User: The target is 50S ribosomal protein L19 from a Candidatus Rokubacteria bacterium, possibly one domain of it, and the binder is a nanobody.

Target sequence: MAKPKPEKKPATPATSRVLPMELKIGDRLVDETGEREVVGRPYTTAGGKNVRVRVQRIGEPGSRHLRTWGAHERISVKRTTAEEGKR

Starting nanobody: EVQLVESGGGLVQPGGSLRLSCAASGFTLSSYDMGWFRQAPGQEREFVALIFGKEGFTDYSDSARGRFTISRDNAKNTVYLQMNSLKPEDTGVYFCAAAEDIGSIYSSAFAYWGQGTQVTVSS

Backbone model:
Amino acid sequence: MAKPKPEKKPATPATSRVLPMELKIGDRLVDETGEREVVGRPYTTAGGKNVRVRVQRIGEPGSRHLRTWGAHERISVKRTTAEEGKR
Amino acid sequence: EVQLVESGGGLVQPGGSLRLSCAASGFTLSSYDMGWFRQAPGQEREFVALIFGKEGFTDYSDSARGRFTISRDNAKNTVYLQMNSLKPEDTGVYFCAAAEDIGSIYSSAFAYWGQGTQVTVSS
Repeated sequence: MAKPKPEKKPATPATSRVLPMELKIGDRLVDETGEREVVGRPYTTAGGKNVRVRVQRIGEPGSRHLRTWGAHERISVKRTTAEEGKR
Repeated sequence: EVQLVESGGGLVQPGGSLRLSCAASGFTLSSYDMGWFRQAPGQEREFVALIFGKEGFTDYSDSARGRFTISRDNAKNTVYLQMNSLKPEDTGVYFCAAAEDIGSIYSSAFAYWGQGTQVTVSS
């Protein structure tokens, strides 16, 4: 009889400060206008000075829009880190 | 074989309009991010417009925003660029380009290119 493996607890979202090109799909952003989730891969514009990211309000797929940051800005995000610890 | 064939270029007066077409073959249009670029003599290829393959979301250069519209017809496997309020500085060769998943609006992010169609805006 195989031993039961301990079940890993769900990863708690950790707040990180990242550059805009480091944003990943599923990251959550909070600002003065509410919480957003990243829904598309970041891409650079303006000669690499700006980064655009497709985001939407949580649970509102029809709210998809672009956010733009300077490529050097640091952004606070909540990110689930489950992929880094998994086999 | 992947092919992109642009058409619809021509000579037009300032303030005029043109509609460019890009007929794609060898791949399904909605699986690729599609872009329009332009190149004036002696210049680098310049981003104009983008439509994302999966969700159809669009983006534009500052010079194109408000005047140009990228769209697609998946049944015809064709991407369009409607150009309104044309200016002499819009003159150049317009290229259609395709990429699986862009990380920038630079031409180096695009793997497939058409041969281009000439647009000339002159009085």

What does the site look like?

Advisor: It spans target strand residues Y43, T44, T45, R52, R54, H65 and L66, loop residues R41, P42, A46, G47 and R64, and helical M21. The nanobody's CDR2 faces target Y43, R52, R54 and R64 to L66, while CDR3 runs along target R41 to G48. Numbering is sequential along each chain, with no antibody scheme. Every structure and binding outcome here is computed rather than measured.

User: With the starting nanobody as the reference, what does E55->D + D101->E do?

Advisor: Predicted binding is greatly improved, and this candidate becomes the reference. Binder E55 forms a salt bridge with target R54, whereas the shorter D55 pairs with both R54 and R64. At binder position 101, either acid lies against target R41 and pairs with its charge. The added bridge may explain the gain, but neither substitution is isolated.

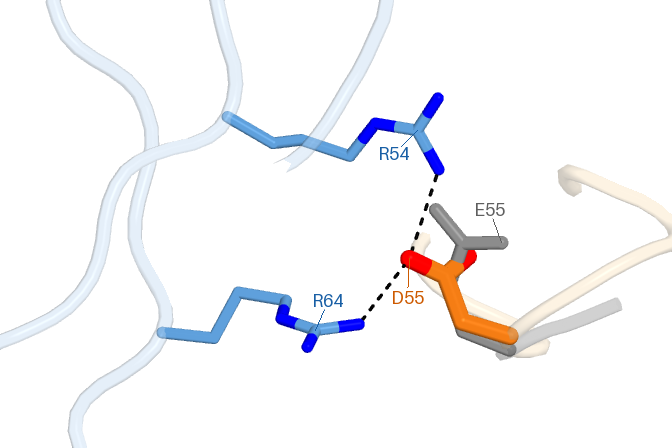
E55->D beside target R54 and R64, with the old side chain gray, the new one orange and target residues blue. The close-ups each come from a single predicted structure, whose polar contacts are dashed; some don't hold up in repeat predictions, and the text doesn't count them.

User: What about L50->D + S104->D?

Advisor: Predicted affinity decreases sharply. In the reference, binder L50 rests on target Y43 and binder S104 on target T44; the candidate cannot be placed reliably. Burying carboxylates against uncharged partners is a plausible cost.

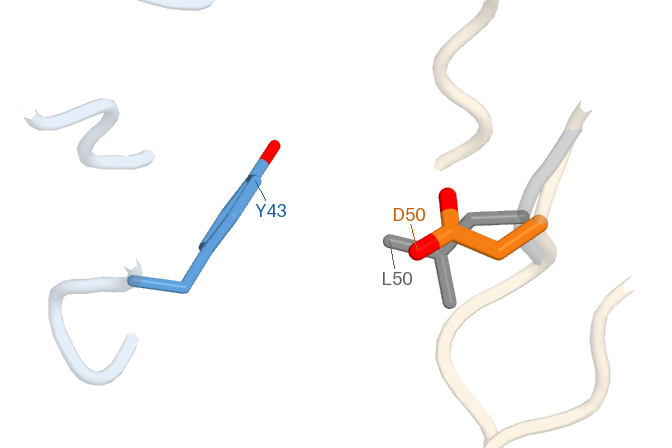
L50->D near target Y43, with the candidate overlaid on the reference pose.

User: How does D59->T fare?

Advisor: It is predicted to be very damaging. Binder D59 hydrogen-bonds to target Y43, touches target L66 and forms a salt bridge with target R52. No dependable pose emerges with threonine, which keeps a polar group but lacks the charge that probably anchors this cluster.

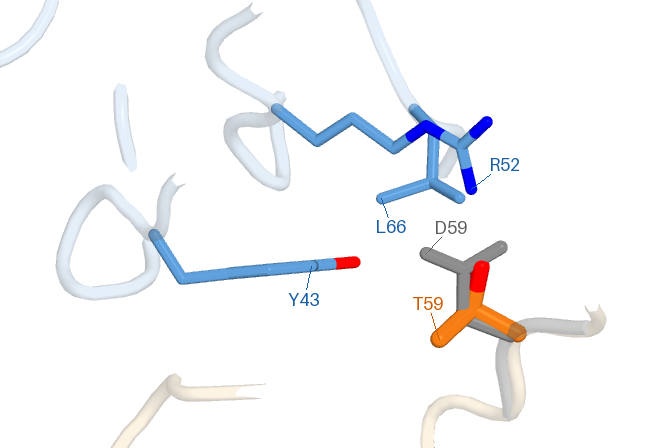
D59->T superimposed on the reference pose, with target Y43, R52 and L66.

User: And F52->W + I105->T?

Advisor: This candidate is predicted to bind far more weakly. Binder F52 lies against target Y43 and R54, while binder I105 contacts target Y43 and T45 and pairs its backbone with T44. The new arrangement is uncertain. Tryptophan may crowd its neighbors, and threonine offers less nonpolar surface.

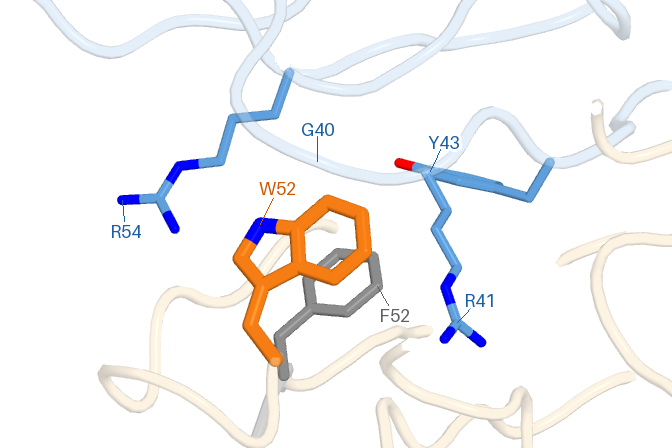
F52->W among target G40, R41, Y43 and R54.

User: What happens with L50->V?

Advisor: Predicted binding is strongly reduced. Binder L50 reaches the target's Y43, and with valine the complex has no convincing geometry. Valine is still hydrophobic, so leucine's length or shape seems to matter.

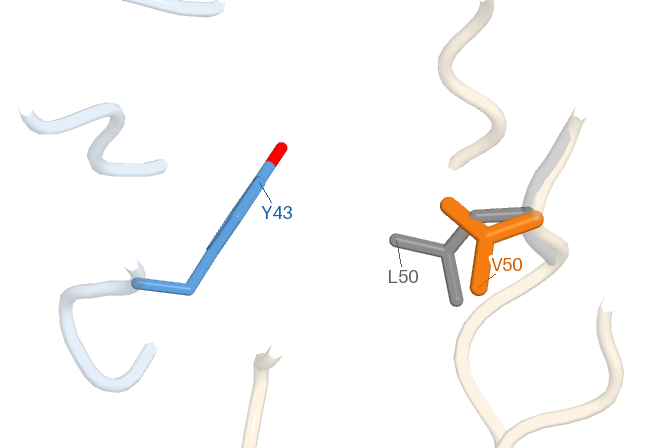
L50->V and target Y43, with the candidate placed on the reference pose.

User: What does K54->D do?

Advisor: Predicted affinity increases, and the substitution joins the reference. Binder K54 has no lasting target contact, but D54 forms a salt bridge with target R54. Reversing the charge likely turns a mismatch near this arginine into an attraction.

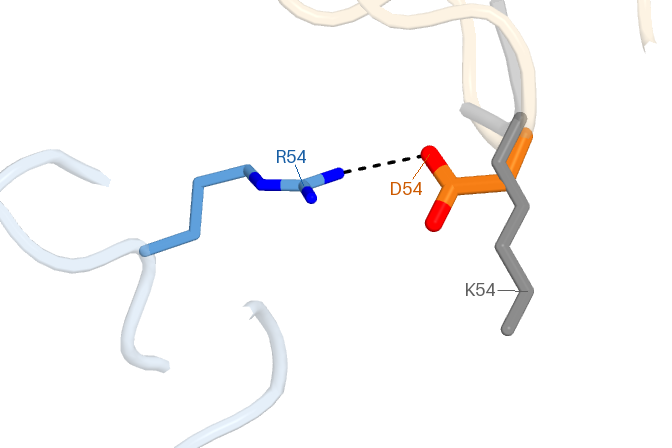
Binder K54->D next to target R54.

User: How about D55->E + E101->K?

Advisor: The pair is predicted to be highly damaging. Binder D55 bridges to target R54 and R64, and binder E101 to target R41; the candidate's contacts cannot be trusted. Lysine would probably repel that last arginine, and the longer acid at 55 may fit less well, though their shares are unknown.

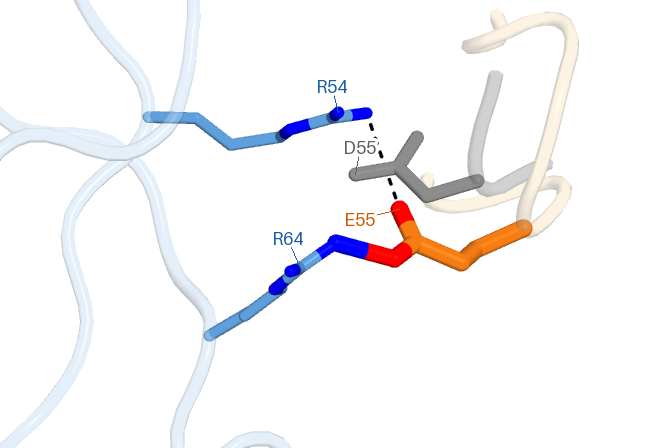
D55->E with target R54 and R64.

User: What comes of F57->W?

Advisor: Predicted affinity decreases steeply. Binder F57 lies across target R54, R64, H65 and L66, and tryptophan keeps all but L66. The larger ring may sit awkwardly, although that small contact change hardly explains so large a drop.

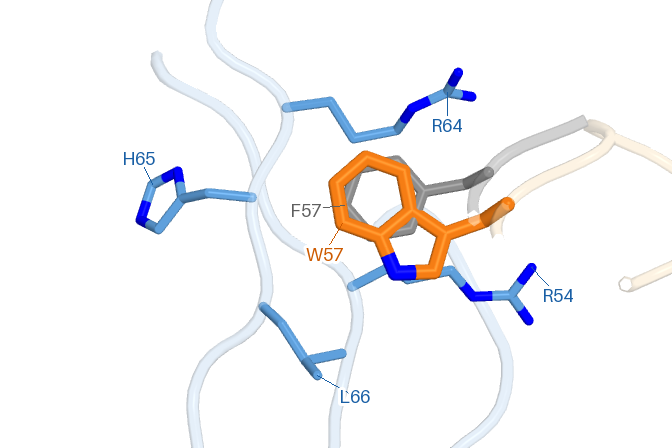
F57->W against target R54, R64, H65 and L66.

User: And F52->H + Y106->G?

Advisor: Predicted binding is greatly reduced. The reference has binder F52 against target Y43 and R54, and binder Y106 against target T45 and G47, hydrogen-bonding to the backbone of A46 and G47. Histidine is more polar, and glycine removes a side chain and loosens the loop. Either might explain why no clear binding mode appears.

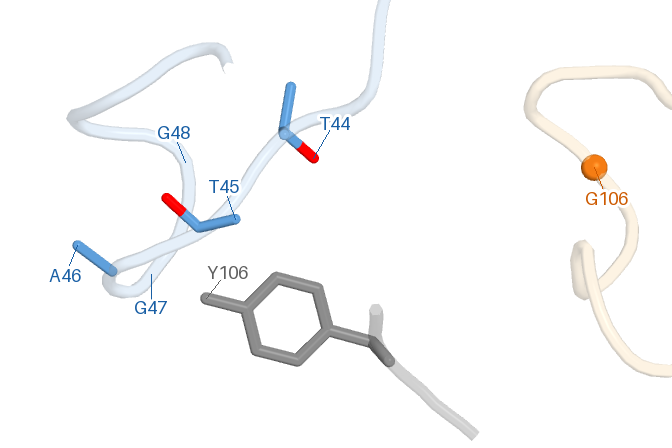
Y106->G overlaid on the reference pose, alongside target T44 through G48.

User: What is the effect of F52->Y + D55->Y?

Advisor: The nanobody is predicted to bind much more weakly. Tyrosine at binder position 55 cannot reproduce aspartate's salt bridges with target R54 and R64, and at 52 it adds a hydroxyl where phenylalanine meets target Y43 and R54. With the candidate's placement unresolved, lost charge and crowding are only possible causes.

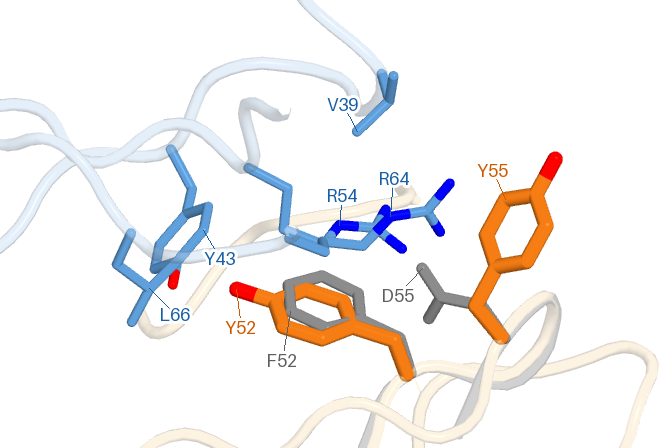
F52->Y + D55->Y set onto the reference pose, with target V39, Y43, R54, R64 and L66.

User: How does I105->F compare?

Advisor: It is predicted to be severely damaging. Binder I105 fits against target Y43 and T45 while its backbone hydrogen-bonds to that of T44. Phenylalanine yields no reliable complex, perhaps because its rigid ring holds the backbones apart.

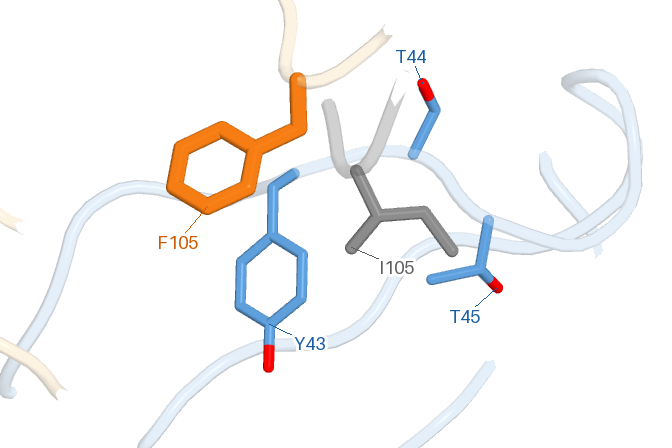
I105->F superimposed on the reference pose by target Y43, T44 and T45.

User: What about F57->M + Y106->E?

Advisor: Predicted binding is improved, so both substitutions enter the reference. Binder M57 keeps phenylalanine's contacts with target R54, R64, H65 and L66. Binder E106 only grazes target G47, giving up tyrosine's contact with target T45 and its hydrogen bonds to the loop. Methionine's flexibility or the added negative charge might help, but the contacts do not explain the gain.

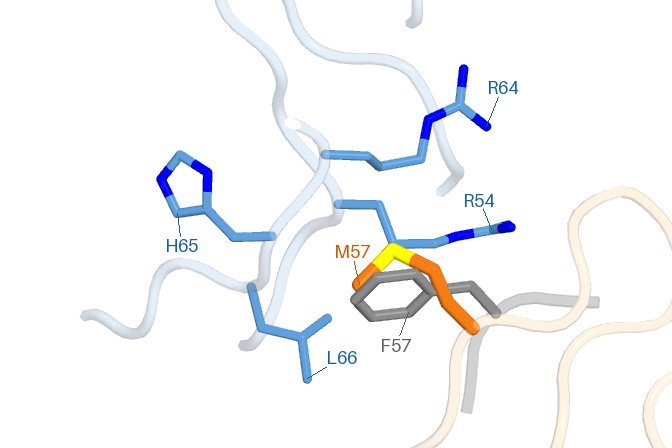
F57->M against target R54, R64, H65 and L66.

User: What does I102->L + G103->D do?

Advisor: Predicted binding is essentially unchanged, and the reference stays. Binder L102 touches target Y43 as isoleucine does, and binder D103 retains glycine's backbone hydrogen bond with target T44. Binder S104 gains a hydrogen bond to target T44, while binder E101 loses a backbone hydrogen bond to target R41, so these shifts may cancel.

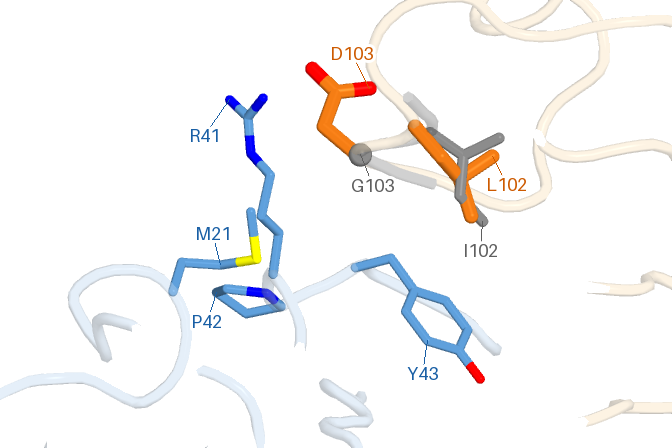
I102->L + G103->D with target M21, R41, P42 and Y43.

User: And D59->T + S104->Q?

Advisor: Predicted affinity decreases greatly. Binder D59 engages target Y43, R52 and L66, and binder S104 sits against target T44, but the candidate has no well-defined pose. D59->T alone is very damaging in the earlier prediction, so it could suffice here; glutamine's part is unclear.

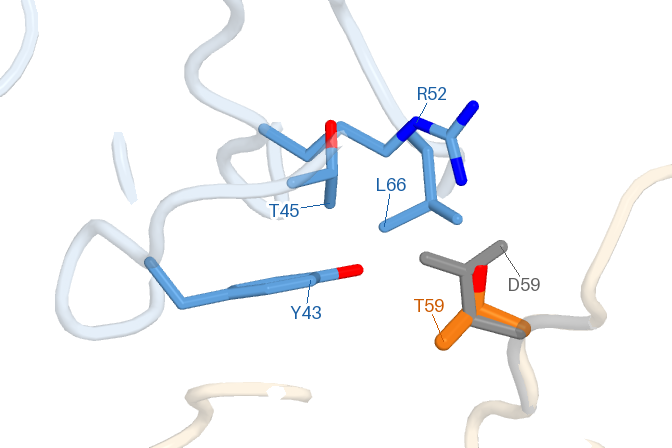
D59->T overlaid on the reference pose among target Y43, T45, R52 and L66.

User: How does D55->W + M57->Q fare?

Advisor: This candidate is predicted to bind far more weakly. Binder W55 still lies against target R54 and R64, but without aspartate's salt bridges. Binder Q57 keeps target R54 and L66 while losing R64 and H65, and binder E101 loses its backbone hydrogen bond to target R41. Poorer charge pairing and thinner packing may both contribute.

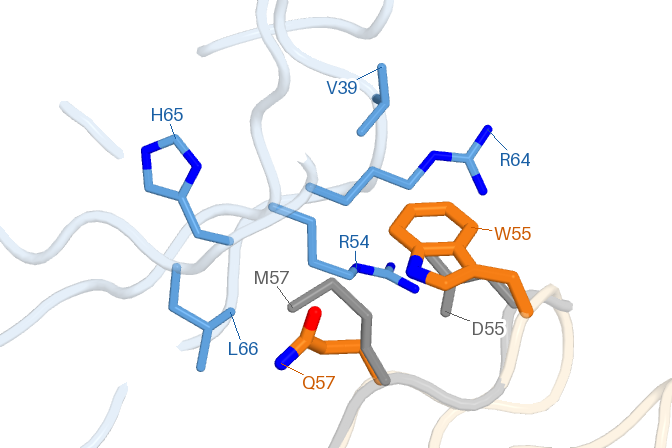
D55->W + M57->Q with target V39, R54, R64, H65 and L66.

User: What happens with E101->D + S104->Q?

Advisor: Predicted binding is reduced. Binder D101 preserves the packing and salt bridge with target R41 but lacks E101's backbone hydrogen bond. Binder Q104 merely brushes target Y43 and T44, whereas serine sits against T44. Either change could loosen CDR3.

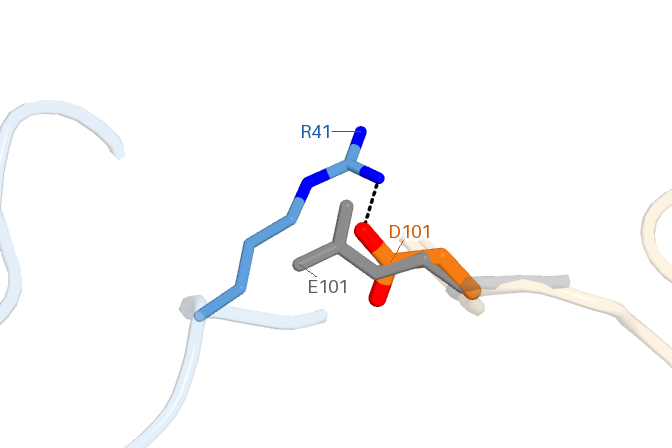
E101->D beside target R41.

User: What about F52->V + I102->N?

Advisor: Predicted affinity decreases, and the nanobody docks differently. Binder position 52 leaves target Y43 and R54 for L66. Binder position 102 also leaves target Y43, making a backbone hydrogen bond with L66 instead. Losing both a ring and a nonpolar chain around the target tyrosine may release the original pose.

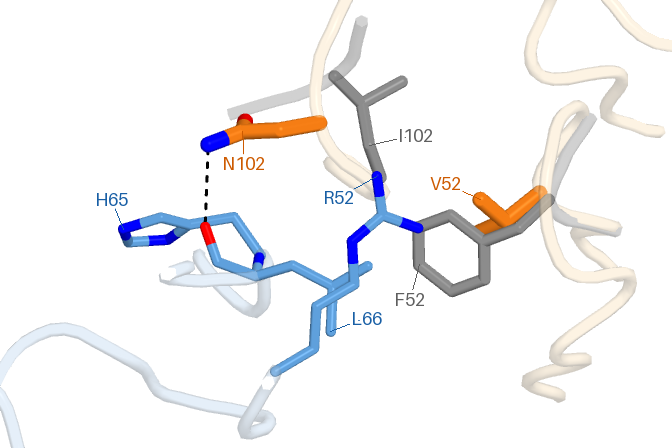
F52->V + I102->N near target R52, H65 and L66, with the reference binder laid onto the new pose.

User: And E106->T?

Advisor: It is predicted to be tolerated, with no clear gain, so the reference keeps glutamate. Binder E106 scarcely reaches target G47, and threonine has no persistent target contact, so there is probably little to lose.

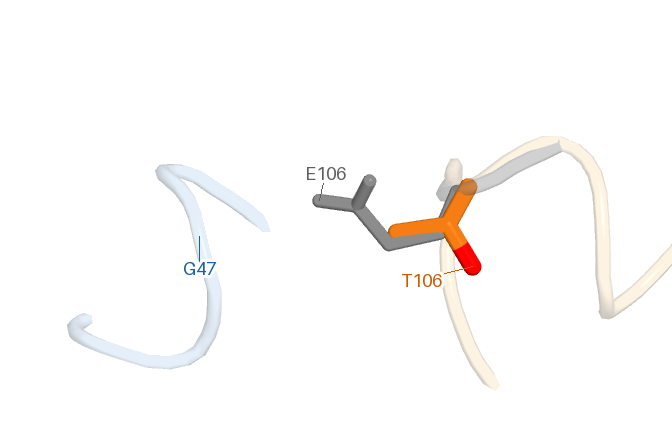
E106->T near target G47.

User: Which design is best overall?

Advisor: The reference carrying K54->D + E55->D + F57->M + D101->E + Y106->E. It is predicted to bind much more tightly than the starting nanobody, with a confidently modelled interface.

Its sequence: EVQLVESGGGLVQPGGSLRLSCAASGFTLSSYDMGWFRQAPGQEREFVALIFGDDGMTDYSDSARGRFTISRDNAKNTVYLQMNSLKPEDTGVYFCAAAEEIGSIESSAFAYWGQGTQVTVSS

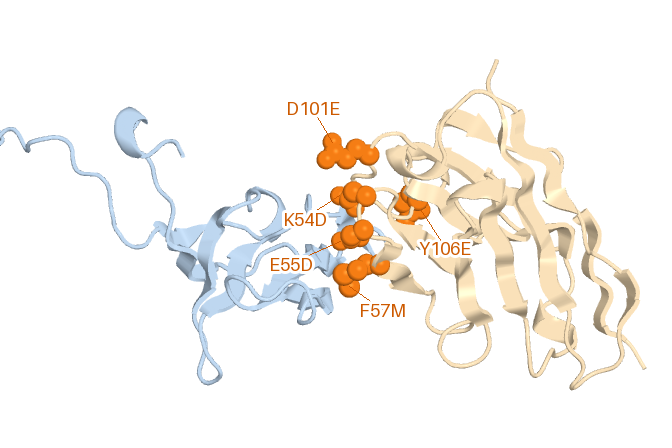
The whole final complex, with the target pale blue, the binder pale orange and side chains that differ from the start as orange spheres.

User: What does this target want from a binder?

Advisor: The predictions favor acids facing the target's arginines: binder D54 at target R54, binder D55 at target R54 and R64, binder D59 at target R52 and Y43, and binder E101 at target R41. Length appears to matter too, with aspartate at 55 and glutamate at 101 the preferred combination.

They also favor closely fitted hydrophobic side chains around target Y43: binder L50, F52, I105 and isoleucine or leucine at 102. Methionine or phenylalanine at binder position 57 covers target R54 and R64 to L66. The backbones of binder positions 103 and 105 pair with target T44, with a small serine between them, while 106 accepts glutamate or threonine.

The predictions argue against shortening binder L50, replacing D59 with threonine, or putting tryptophan at 57 or phenylalanine at 105. Less directly, because the evidence comes from paired substitutions, they disfavor replacing binder F52, removing the charge at 55, placing lysine at 101, and adding acids at 50 and 104, where the target partners are uncharged.